A nanobody against a bacterial SnoaL-like protein

Our target is a SnoaL-like domain-containing protein from bacteria. The site combines alanine-rich helical surfaces, a cluster of hydrophobic side chains and an acidic patch.

Here is the target sequence: MALDPQAIERMSADYTEAWNSGDPAKVASFYAPDAGIVINKGDPHMGTAAMQAMVAGFYAAVPDLELTCDGVLVAGDHAVFQWTFTGHDTETKNPLRVSGWEEWDLGPDLKVKASRGWFDAEDYARQIAGE

We start from this nanobody of 118 residues: EVQLVESGGGLVQPGRSLTLSCAASGFTIDFIRMGWYRQAPGKQRELVAAIGPGYTIYADSVKGRFTISRDNAKNSIYLQMNSLRPEDTALYYCAAYENIDGELKEYWGQGTQVTVSS

All structures and binding outcomes here are computed rather than measured. Numbering runs sequentially along each chain and follows no antibody scheme.

At the outset, the binder's CDR1 rests F31 against target H45, A50, A53 and M54, and pairs R33 with target D89. In CDR2, P53, Y55 and I57 make packing contacts, while the G54 backbone hydrogen-bonds to target N40. CDR3 lies around target A60 and reaches target E91. Replacements are always in the binder, and we compare each mutant with the best so far, the working design.

In comparison to the starting design, the mutant carrying P53V, G54F and Y55F shows a predicted loss of affinity. Originally these positions touch target F58, N40 and Y124, respectively. The mutant cannot be placed reliably on the target, so we have no new contacts to explain the loss, and we stay with the start.

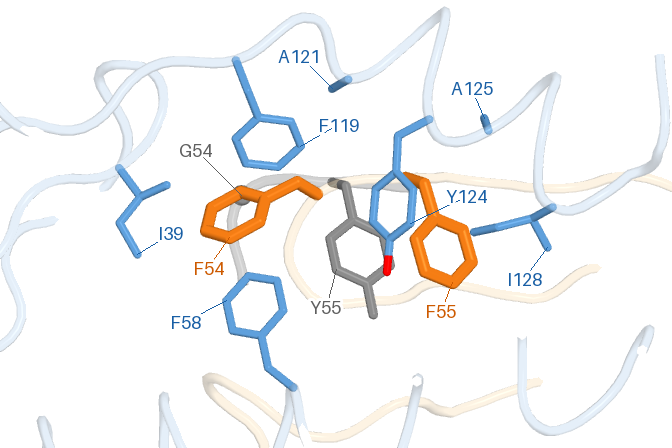
G54F and Y55F are shown near target I39, F58, F119 and Y124, with old side chains gray, new ones orange and target residues blue. These views use one predicted model apiece and draw its polar contacts as dashes; the text counts only contacts that most of the models share.

As a variant of the working design, P53V alone is predicted to be a far stronger binder. Proline touches only target F58, whereas valine reaches both F58 and I39. Its branched, nonpolar side chain probably fits this hydrophobic cluster more fully than the proline ring does. We carry V53 forward.

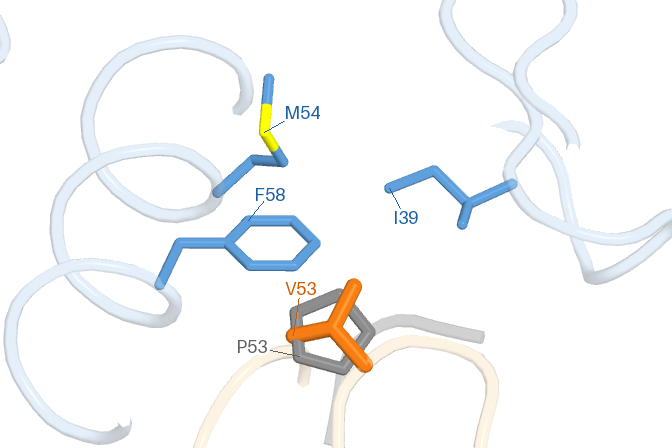
P53V is shown with target I39, M54 and F58.

Versus the working design, the mutant with G54F and L104R is expected to be much the weaker binder. Position 54 loses its backbone hydrogen bond to target N40, and the new ring lies against target I39, F58 and F119, while binder V53 loses I39 and F58. The phenylalanine seems to displace its neighbour. In CDR3, R104 hydrogen-bonds to target T90 where leucine had packed, and it may share the blame. We keep neither replacement.

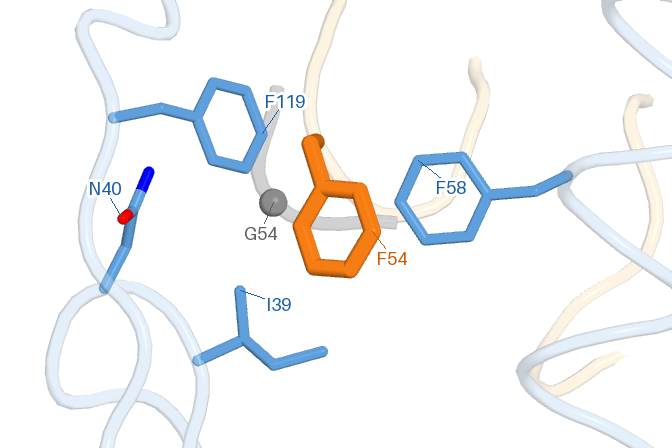
G54F is shown among target I39, N40, F58 and F119.

After L104V, modelled binding of the target remains comparable. The shorter side chain trades target T90 for A60 and P63, and binder Y97 picks up the contact with T90. This looks like an even exchange of packing, and the working design keeps its leucine.

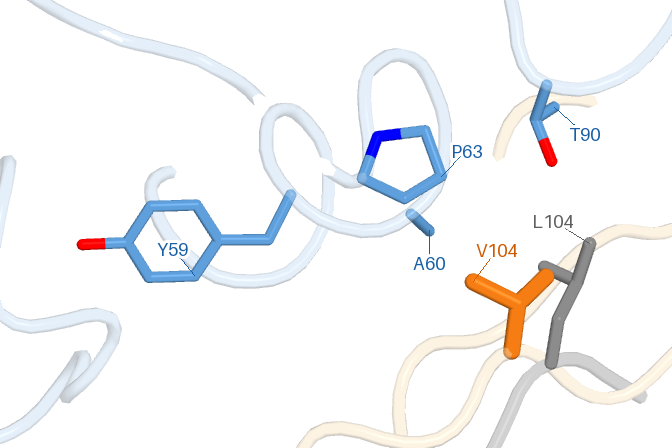
L104V appears beside target Y59, A60, P63 and T90.

Introducing I32A and I57L into the binder raises its predicted affinity. Position 32, in CDR1, has no lasting contact with the target in either form, and L57 touches target A125 and I128 just as isoleucine did. Binder V53 does gain target G57, which could reflect a small settling of the loops, but the contacts do not say which replacement matters. Both go forward.

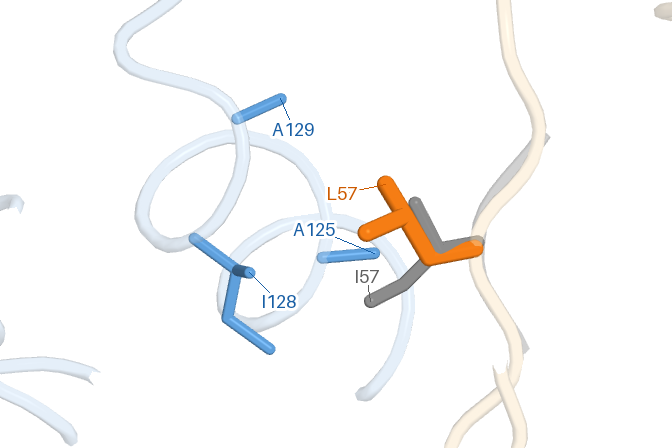
I57L appears next to target A125, I128 and A129.

Swap in D30E and N99D, and the nanobody is predicted to bind much like the working design. In CDR1, E30 keeps the packing against target H45 and adds a hydrogen bond to it. In CDR3, D99 touches target Y59 and A60, as the similarly sized asparagine does. The added bond brings no evident net benefit, so we leave both behind.

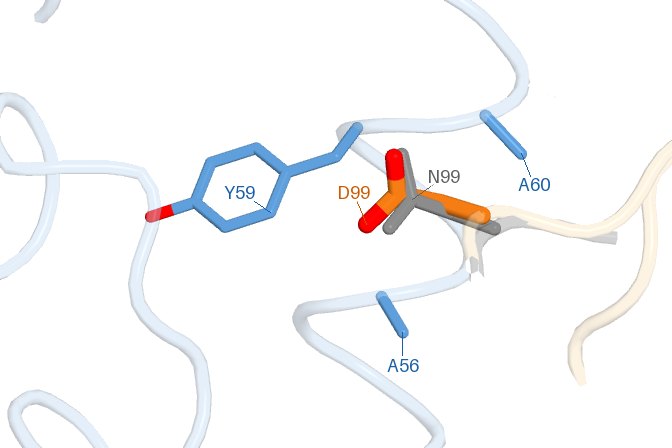
N99D is shown with target A56, Y59 and A60.

In comparison to the working design, the binder carrying N99Y shows a gain in computed affinity. Tyrosine retains target Y59 and A60, extends to P24 and A56, and hydrogen-bonds to the target backbone at G22. A broad ring with a polar tip plausibly suits this spot, covering nonpolar surface while reaching a backbone partner. Binder R33 meanwhile gives up a salt bridge to target E91 and touches A61. We adopt Y99.

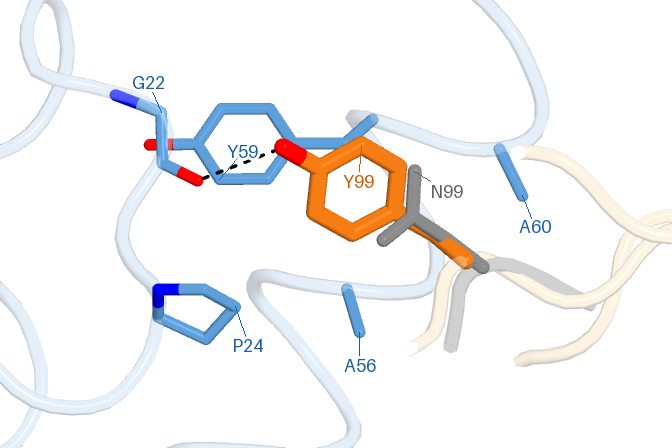
N99Y is shown with target G22, P24, A56, Y59 and A60.

As a variant of the working design, the combination of R33T, V53I and Y55L is a far weaker binder in the prediction. It alters the residue that pairs with target D89, the valine against target I39, G57 and F58, and the ring on target Y124 and I128. Threonine cannot form that salt bridge, but no dependable binding arrangement emerges, so the cause stays open. We discard all three.

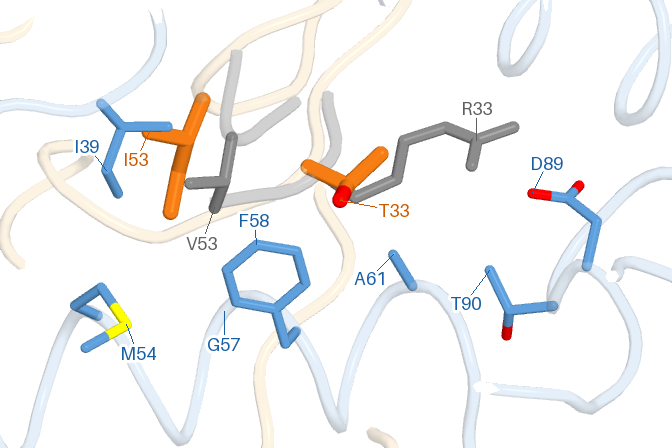
V53I and R33T are laid onto the earlier design's pose, near target I39, F58, D89 and T90.

Versus the working design, the mutant with G54F, Y99L and D101G is predicted to be the weaker binder by a wide margin. Again F54 sits on target I39, F58 and F119 and the bond to N40 disappears, while binder V53 loses target I39 and G57. Leucine at 99 keeps only target A56 and Y59, and position 101 makes no consistent contact before or after. The damage may come from both CDR2 and CDR3, and nothing is kept.

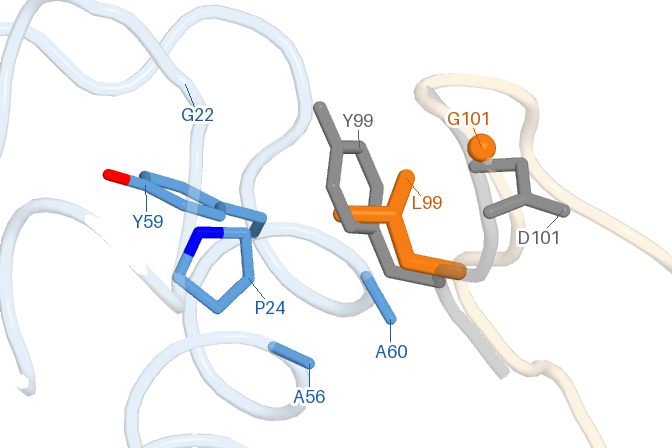
Y99L and D101G are shown with target G22, P24, A56, Y59 and A60.

After R33K and V53W, modelled binding deteriorates sharply. Lysine forms salt bridges with both target D89 and E91, so charge pairing survives. Tryptophan still touches target I39 and F58 but no longer G57, and binder G54 loses its hydrogen bond to target N40. The large ring may push CDR2 out of position, although we cannot separate its effect from that of lysine. R33 and V53 stay.

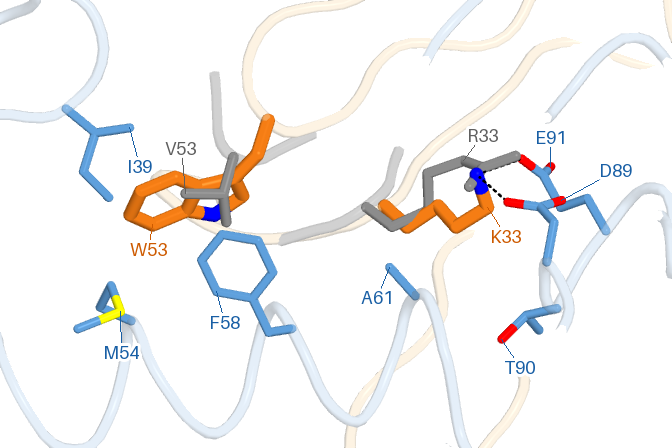
R33K and V53W appear with target I39, F58, D89 and E91.

Introducing L57I, I100V and L104V raises the binder's computed affinity. Position 57 returns to isoleucine, keeping target I128 and releasing A125. Position 100 has no regular target partner either way, and V104 adds target P63 to the A60 contact that leucine made. Binder R33 regains its salt bridge to target E91, while binder Y97 loses a hydrogen bond to that residue and binder K63 loses a salt bridge to target E131. L104V alone was neutral in an earlier background, so we credit the set and carry all three forward.

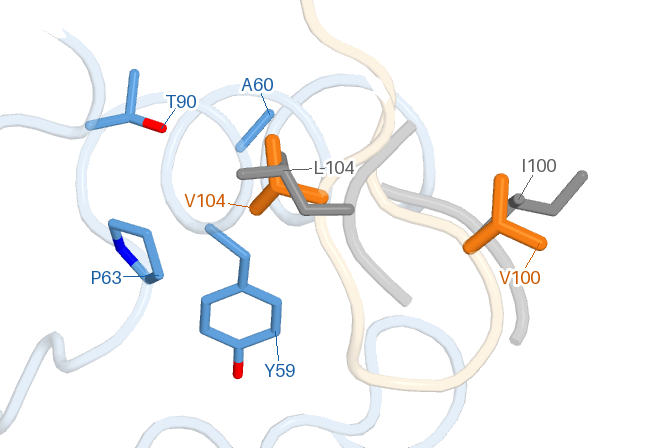
L104V and I100V are shown with target Y59, A60, P63 and T90.

Swap in Y99Q, and the nanobody ends up a weaker binder in the model. Glutamine holds on to target Y59 and A60 but loses P24, A56 and the hydrogen bond to G22. We are back to the footprint of asparagine, which suggests that a polar tip needs the ring's reach and surface to be useful here. Tyrosine stays.

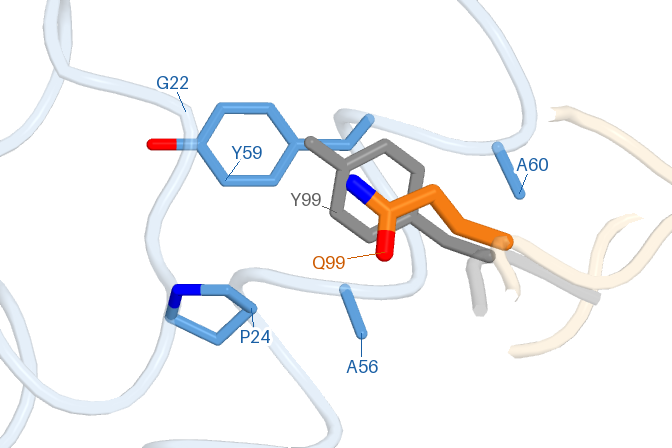
Y99Q appears beside target G22, P24, A56, Y59 and A60.

In comparison to the working design, the binder carrying R33Q shows a large predicted loss of affinity. Arginine pairs with both target D89 and E91, whereas neutral glutamine only rests against target A61. The hydrogen bond from binder G54 to target N40 goes as well. This single replacement suggests that positive charge at the acidic patch helps seat more than CDR1, and we retain arginine.

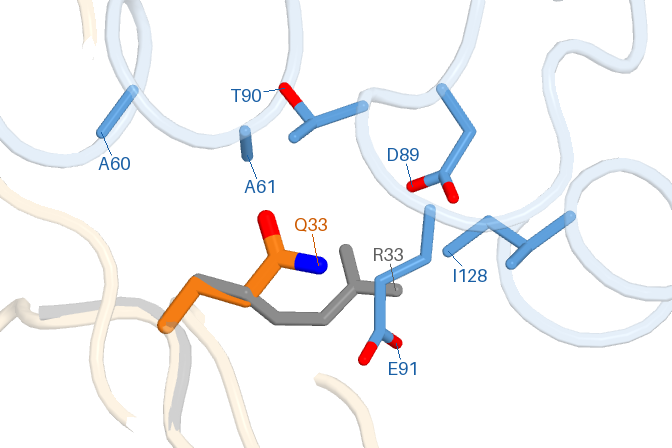
R33Q is shown near target A61, D89, T90 and E91.

As a variant of the working design, G54F with Y99L is expected to be a much weaker binder. F54 gives up the bond to target N40 for packing on I39, M54 and F119, and binder V53 again loses I39. L99 preserves target P24, A56 and Y59, but misses A60 and has no hydroxyl to offer G22. The added hydrophobic contact apparently cannot repay these losses, so we set the pair aside.

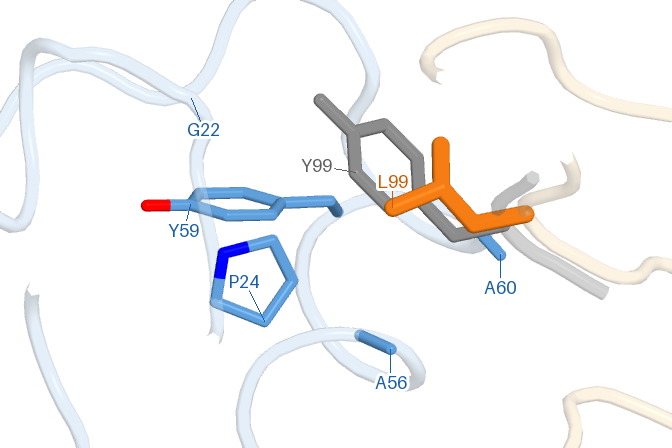
Y99L is shown with target G22, P24, A56, Y59 and A60.

Versus the working design, the Y97R variant is probably the weaker binder, going by the prediction. Arginine keeps tyrosine's contacts with target T90 and E91 and even adds a salt bridge to E91, so the contacts do not explain the result. Perhaps a rigid ring fits better, or a second positive charge adds little where binder R33 already engages E91. We keep Y97.

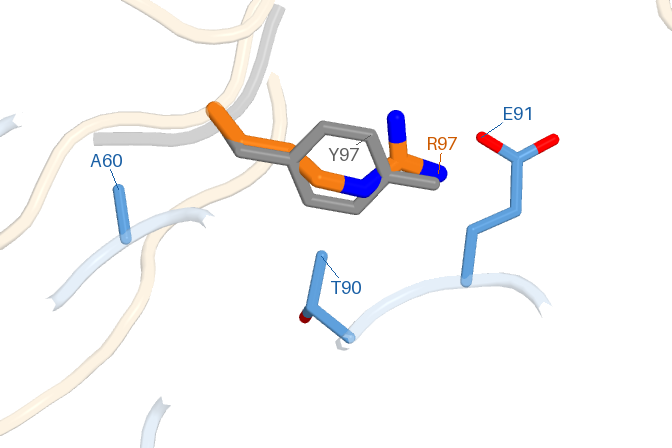
Y97R appears with target A60, T90 and E91.

After G54F, Y55L and Y99L, predicted binding deteriorates greatly. L55 keeps tyrosine's contacts with target Y124 and I128 and adds A125. But position 54 again loses target N40 as its ring meets I39, M54 and F119, binder V53 loses I39, and position 99 loses target G22 and A60. Y55L evidently does not rescue the other two replacements, and none goes forward.

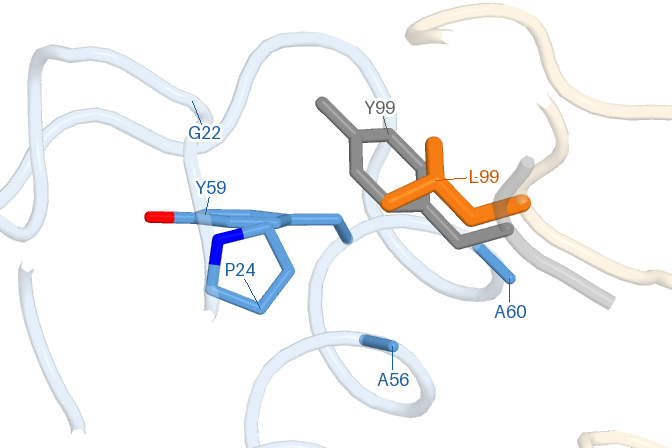
Y99L is drawn alongside target G22, P24, A56, Y59 and A60.

Introducing Y97K and D101G lowers the binder's modelled affinity. Lysine touches target T90 but loses E91 despite their opposite charges, and position 101 still has no stable contact. Together with Y97R, this suggests a preference for tyrosine over a flexible, positive side chain, though glycine could also loosen the loop. The working design is unchanged.

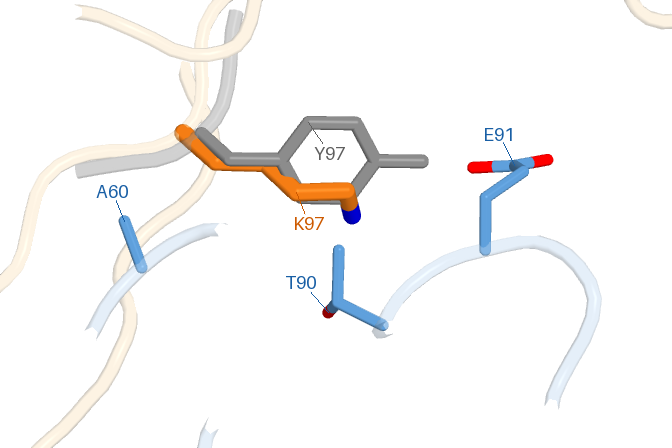
Y97K appears with target A60, T90 and E91.

The best design overall therefore carries I32A, P53V, N99Y, I100V and L104V, with position 57 back at its original isoleucine. It is predicted to bind far more strongly than the start, and its interface is modelled with confidence.

Here is its sequence: EVQLVESGGGLVQPGRSLTLSCAASGFTIDFARMGWYRQAPGKQRELVAAIGVGYTIYADSVKGRFTISRDNAKNSIYLQMNSLRPEDTALYYCAAYEYVDGEVKEYWGQGTQVTVSS

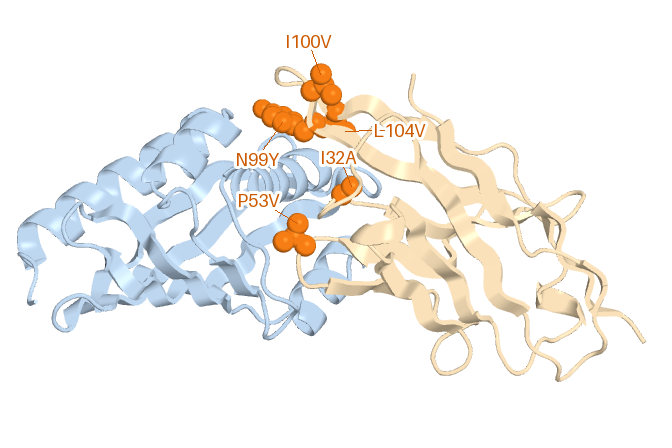
The whole final complex shows the target in pale blue and the binder in pale orange, with side chains that differ from the start as orange spheres.

So what does this target want from a binder? The predictions favor arginine at binder position 33, facing target D89 and E91, and a compact, branched hydrophobic residue, valine, at 53, against target I39, G57 and F58. Next to it they favor glycine at 54, which leaves valine room and bonds through its backbone to target N40. In CDR3 they favor tyrosine at 99, covering target P24, A56, Y59 and A60 while bonding to G22, and tyrosine at 97, against target T90 and E91. Binder F31, Y37, Y55, I57 and V104 complete the packing, though their individual contributions are less clear, and leucine serves about as well as valine at 104.

The predictions argue against removing the charge at binder position 33, trading the ring at 99 for a smaller polar side chain, or putting a positive residue at 97. Large aromatics at 53 or 54 also look best avoided: every mutant carrying one fares worse, although always in company with other replacements.